User: What is the target?

Model: It is a DUF2283 domain-containing protein from Flavobacteriales, possibly just one domain of it.

User: Here is the target: MKKKSLVLKLSDNSEVGYLYLPNHPGIGVKGASVKQLPIQKLIKGYKGADIYFDFNDKDELIGIEVLD

And the starting nanobody: QVQLQESGGGLVQAGGSLRLSCAASGGTSSINTMGWFRQAPGKEREFVAASSWTLGITYYADSVRGRFTISRDNAKNTVYLEMNSLKPEDTAVYYCAASRRLGILLGDESQFAFWGQGTQVTVSS

Predicted structure:
């Protein structure tokens, strides 16, 4: 079976991106994420772009969204 | 500043159809997700439908699946909600909402930064 690859989807103006990690069930699959955390909840004093982490129902990270 | 204007609400008999429109203006290039919420009298606002263009995801609440269709125009400035087989329980104020986010958590209002004023839909028995 073929290994799942990283997939990046960009908004039309390229200001927002969504990175599908290899364990994501796939593009267009609704309900894959049940929890989202902003990077500020994970790293105190964070400086940089806004980043959000998507988790499945097993508390595994499956997606990352970055806003430029 | 992004502004959202709903239209198309009104009174319709049960079993009827209605099409809501939401026109976005004022910096709309930052909008990546648009959707609809509704609030019936005495109830909390609830999710109806949303579309993330870039991710190719369309979401519907279970209560409207198969009856309502969300779509948008080619200019990406207007989103529509086509409502068919309307029931009295669909009576509510319908709100258009928009987000900069690509990935939304189903039903989470906090992810939507921009809101319209709402349009009344009344379904008579």
């Amino acid at each position: 079976m073929k290994k799942k690859s990283l997939v990046l989807k960009l908004s039309d103006n390229s200001e927002v991106g969504y990175l599908y990690l290899p364990n994501h069930p796939g593009i267009g699959v609704k309900g894959a994420s049940v929890k989202q955390l902003p990077i500020q909840k994970l790293i105190k004093g964070y400086k940089g772009a806004d980043i959000y982490f998507d988790f499945n129902d097993k508390d595994e990270l499956i997606g990352i969204e970055v806003l430029d | 500043q992004v502004q959202l204007q709903e239209s198309g609400g009104g009174l319709v008999q049960a079993g009827g159809s209605l099409r809501l429109s939401c026109a976005a203006s004022g910096g709309t290039s930052s909008i990546n997700t648009m959707g609809w919420f509704r609030q019936a009298p005495g109830k909390e606002r609830e999710f109806v439908a949303a579309s993330s263009w870039t991710l190719g995801i369309t979401y519907y609440a279970d209560s409207v699946r198969g009856r309502f269709t969300i779509s948008r125009d080619n200019a990406k400035n207007t989103v529509y909600l086509e409502m068919n087989s309307l029931k009295p329980e669909d009576t509510a104020v319908y709100y258009c909402a928009a987000s900069r986010r690509l990935g939304i958590l189903l039903g989470d209002e906090s992810q939507f930064a921009f809101w319209g004023q709402g349009t009344q839909v009344t379904v008579s028995s």

Where do they meet?

Model: The site spans target strands carrying K9, V16, Y18, Y20, Q36, Y52, E65 and L67, and loops around N13 and G28. Numbering is sequential along each chain, not by an antibody scheme. All structures and outcomes here come from computation rather than experiment.

User: What does Y59T+R101L do to the nanobody?

Model: Y59 in CDR2 grazes target K30, while R101 in CDR3 lies against target Y52, E65 and L67 and forms a salt bridge with E65. The mutant ranks worse than the start. Leucine keeps the packing but cannot pair charges, a likely cost, though Y59T may contribute.

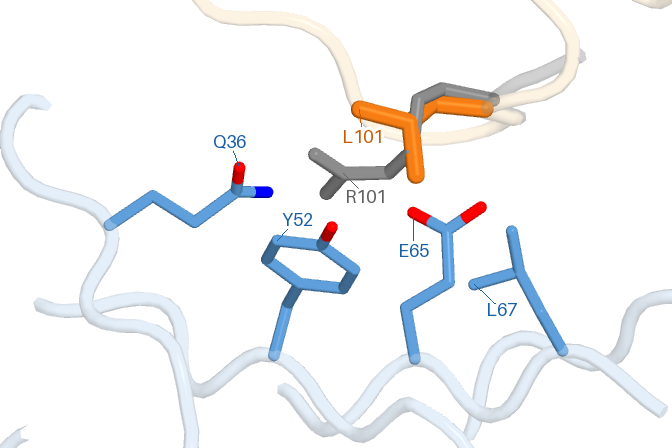
R101L beside target Q36, Y52, E65 and L67, with the old side chain gray, the new one orange and the target blue. The close-ups each come from a single predicted structure, whose polar contacts are dashed; the text counts only contacts that most of the models share.

User: And L102Y?

Model: L102 in CDR3 rests on target S11, V16 and G17, and its backbone hydrogen-bonds to E65. The modelled interaction gets weaker. Tyrosine adds a hydrogen bond to the target's S11 backbone, but the nanobody shifts and loses contact with G28 and part of its contact with L67, perhaps to accommodate the ring.

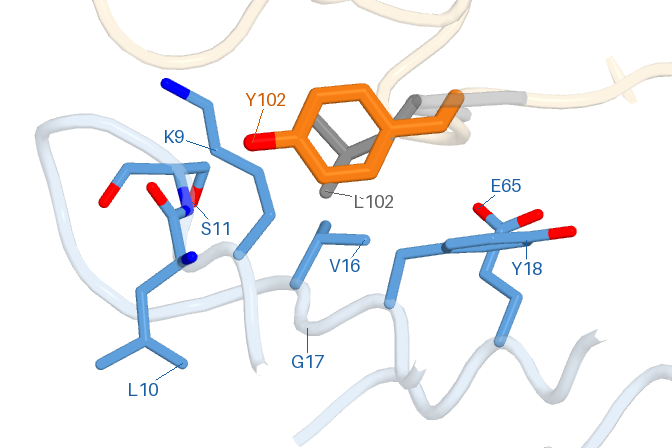
L102Y near target S11, V16, Y18 and E65.

User: What about G103Y+I104M?

Model: In CDR3, the G103 backbone hydrogen-bonds to target Q36 and E65, and I104 brushes Q36. The ranking hardly moves, so the start remains the running best. Tyrosine keeps those bonds and reaches target Y18, A32 and S33, while methionine finds no lasting partner. There seems to be room at 103.

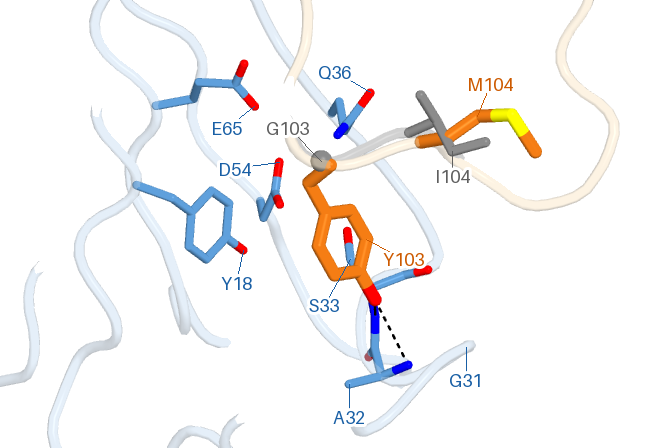
G103Y+I104M with target Y18, A32, S33, Q36 and E65.

User: How does R100P fare?

Model: R100 in CDR3 leans on target L67. The mutant is expected to bind about as well and is not kept. Proline only skims target V16, suggesting that the arginine's contact is dispensable.

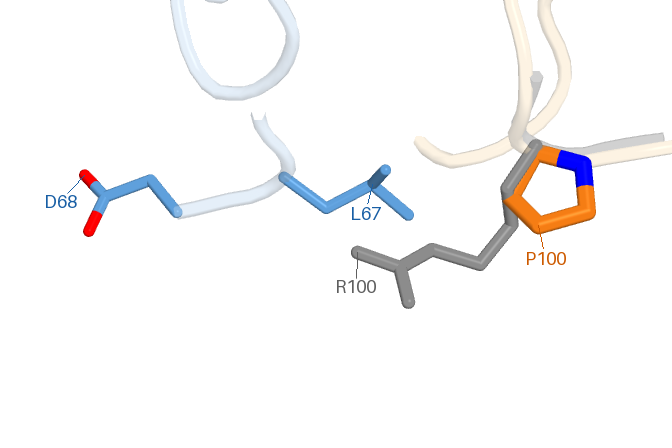
R100P beside target L67 and D68.

User: And R101N+L105I?

Model: R101 holds the salt bridge, and L105 in CDR3 covers target S33, V34 and Q36. This pair is predicted to destabilize the complex. Isoleucine adds target K35, but asparagine touches only E65, the pose moves, and G103 loses its bond to Q36. Losing arginine's reach and charge is a plausible cause.

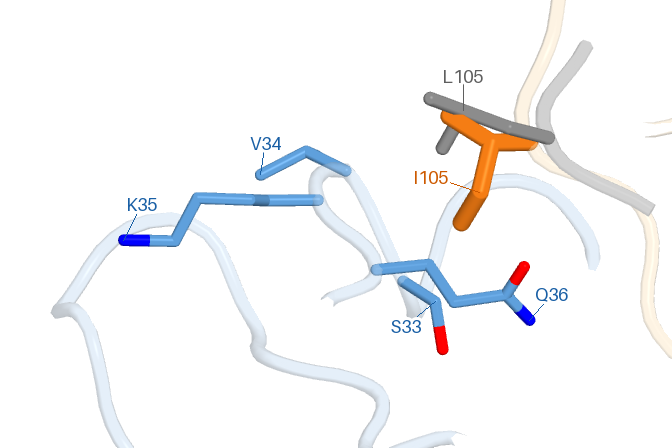
L105I along target S33, V34, K35 and Q36.

User: What happens with L102R?

Model: This replaces the leucine on target V16 and G17. The mutant ranks far worse, and no reliable binding arrangement emerges. A long, charged side chain probably suits that nonpolar patch poorly.

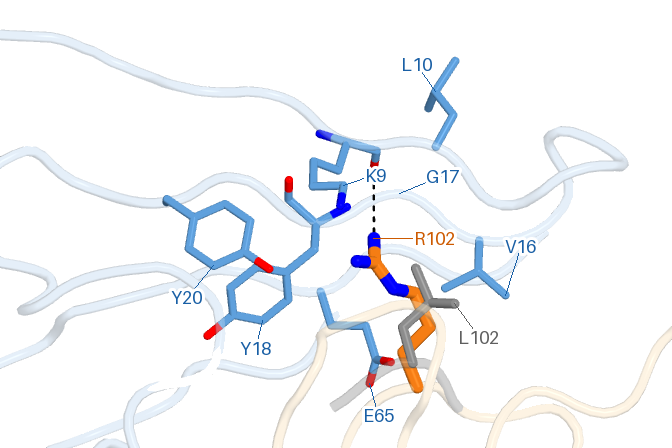
L102R near target K9, V16, G17, Y18 and E65.

User: How about I57F+R101H?

Model: I57 in CDR2 touches target G28 and K30, and R101 pairs with E65. A weaker binder is expected. The model cannot place it with confidence, so contacts offer no explanation, although a short, mostly neutral histidine would be a poor substitute in the salt bridge.

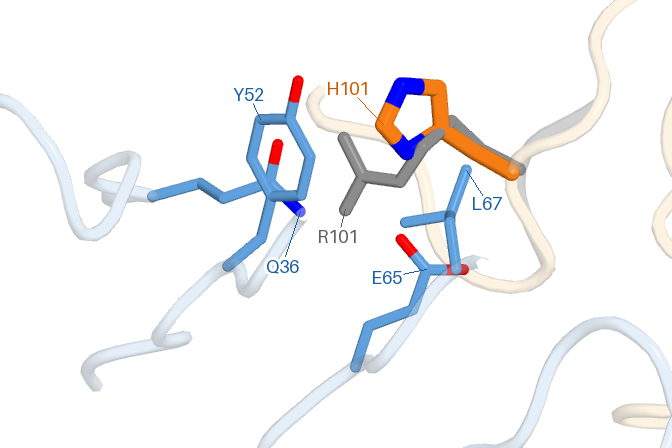
R101H with target Q36, Y52, E65 and L67.

User: And L55R?

Model: L55 in CDR2 nestles against target Y18 and Y20. The modelled interaction gets much weaker, with no dependable pose. Those rings presumably favor a hydrophobic partner, and nearby target K9 may repel arginine.

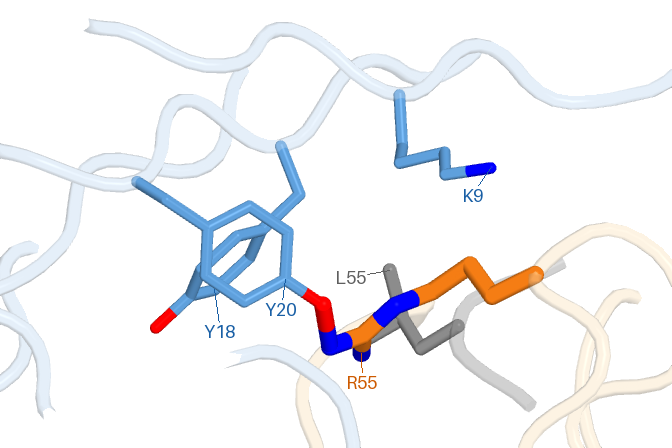
L55R beside target K9, Y18 and Y20.

User: What does T54P+R100Q do?

Model: T54 in CDR2 contacts target K9, and R100 contacts L67. The mutant ranks worse. Glutamine still meets L67, while proline sits against target S11 instead of K9. Proline might strain CDR2, but the contacts do not settle the cause.

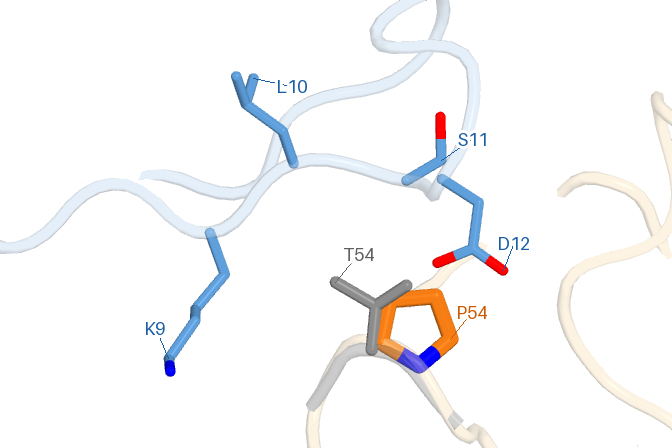
T54P near target K9, L10, S11 and D12.

User: And T54I+Y59S?

Model: Again, T54 meets target K9 and Y59 just reaches K30. The pair is predicted to stabilize the complex and becomes the running best. Isoleucine lightly touches target K9 through D12, and serine has no persistent contact. Such faint contacts do not explain the gain or show which replacement provides it.

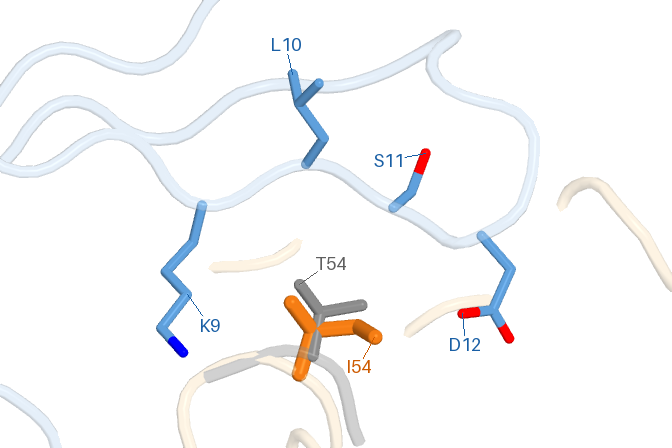
T54I near target K9, L10, S11 and D12.

User: What about S29A on that background?

Model: S29 in CDR1 hydrogen-bonds to target N13 through its backbone. The modelled interaction is essentially unchanged, and serine stays. Alanine makes the same bond, which needs no hydroxyl.

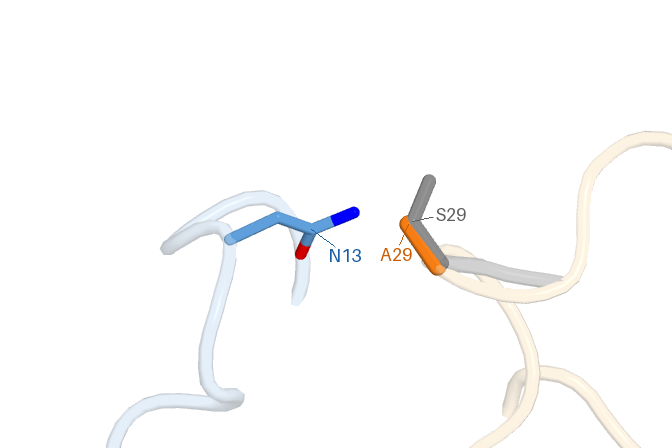
S29A beside target N13.

User: And S30A?

Model: S30, also in CDR1, only brushes target N13. The mutant ranks level with the running best and is not adopted. Alanine touches N13 just as lightly, so this side chain probably contributes little.

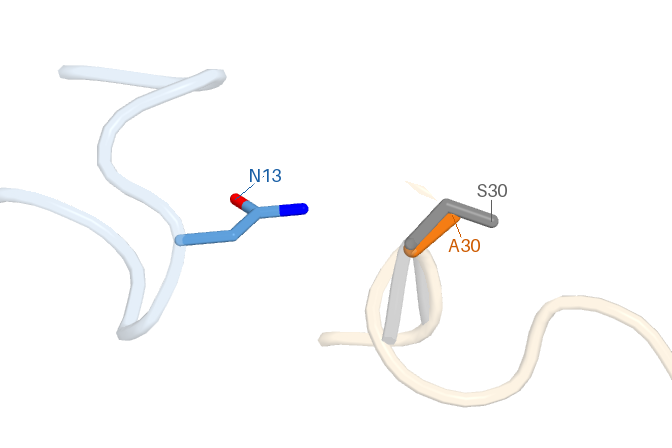
S30A beside target N13.

User: How does G56E+G103S fare?

Model: G56 in CDR2 grazes target G28, and G103 makes its backbone bonds to Q36 and E65. The mutant is expected to be a stronger binder, making it the running best. Glutamate lies against target I27. Serine keeps both bonds, touches target Y18 and hydrogen-bonds to target D54, while the nanobody's I54 settles onto S11. Both former glycines apparently fill unused space, and either could drive the gain.

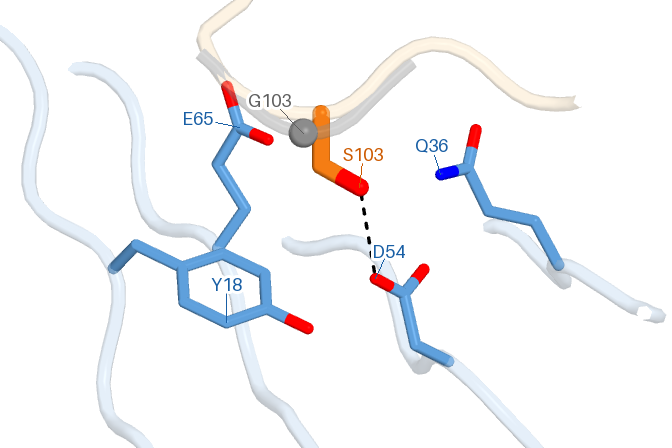
G103S among target Y18, Q36, D54 and E65.

User: What about I57E+S103A?

Model: I57 now rests on target G28, and S103 has its bond to target D54. The modelled interaction gets weaker. Glutamate still reaches G28 and alanine still meets Y18, but the D54 bond disappears. That suggests the hydroxyl helps, though the new charge at 57 could also hurt.

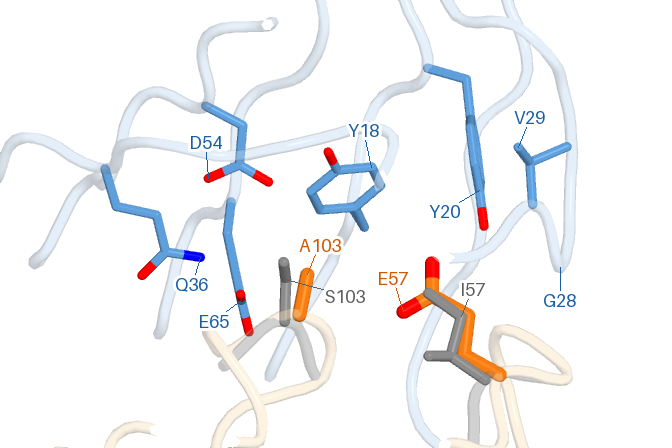
I57E+S103A with target Y18, G28, Q36, D54 and E65.

User: And L102F+S103D?

Model: L102 now sits on target V16, G17 and Y18, next to where S103 bonds to target D54. The pair is predicted to destabilize the complex severely. Phenylalanine extends to target E65 and L67, but aspartate puts a negative charge beside D54, and the nanobody's S29 loses its bond to N13. Repulsion and extra bulk may both contribute.

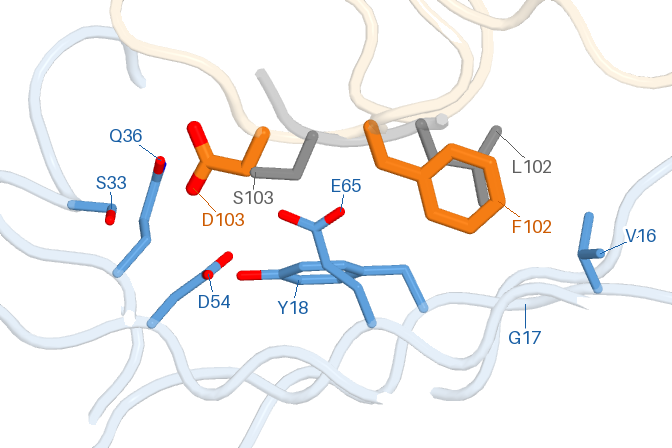
L102F+S103D with target V16, G17, Y18, D54 and E65.

User: What does L105P do?

Model: L105 lies along target S33 through Q36. The mutant ranks better and takes over as the running best. Proline touches only Q36, so added contact cannot be the reason. Its ring may hold CDR3 in a suitable shape.

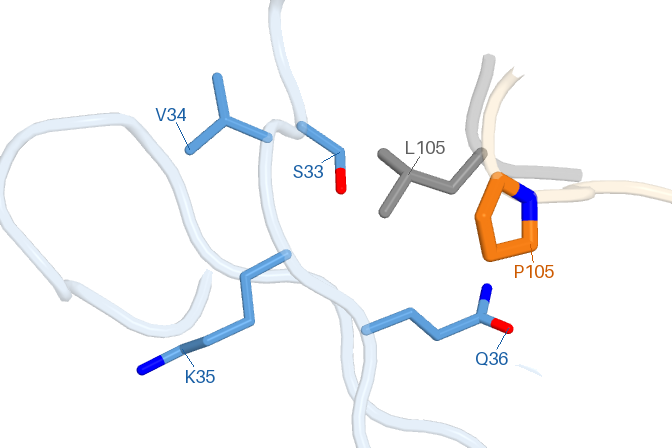
L105P beside target S33, V34, K35 and Q36.

User: Which design comes out best overall?

Model: The one carrying T54I+G56E+Y59S+G103S+L105P, which ranks far better than the start and has a confidently predicted interface: QVQLQESGGGLVQAGGSLRLSCAASGGTSSINTMGWFRQAPGKEREFVAASSWILEITSYADSVRGRFTISRDNAKNTVYLEMNSLKPEDTAVYYCAASRRLSIPLGDESQFAFWGQGTQVTVSS

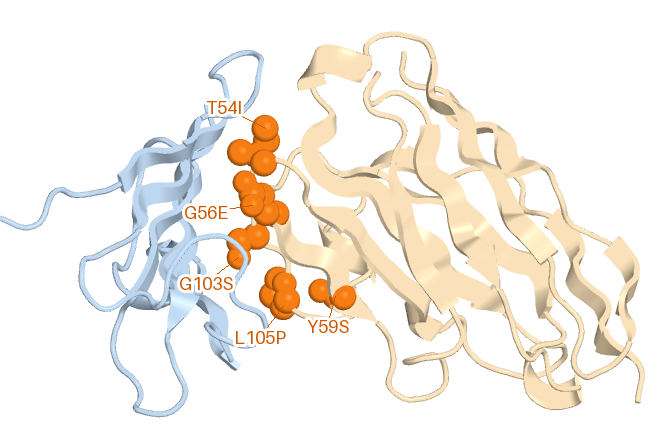
The final complex, with the target pale blue, the nanobody pale orange and side chains that differ from the start as orange spheres.

User: So what does this target want from a binder?

Model: The predictions favor a CDR3 anchored on target E65 and Q36 by backbone hydrogen bonds from positions 102 and 103. They favor arginine at 101 for the E65 salt bridge, leucine at 102 against V16 and G17, a small hydrogen-bond donor at 103 facing D54, and proline at 105. In CDR2, they favor leucine at 55 against target Y18 and Y20, with isoleucine retained at 57. I54, E56, S59 and S103 each arrive in a pair, so their individual value is uncertain. Nanobody positions 29, 30 and 100 look more tolerant.

The predictions argue against arginine at 55 or 102 and tyrosine at 102. Paired replacements also caution against phenylalanine at 102, giving up R101 or placing an acid beside target D54.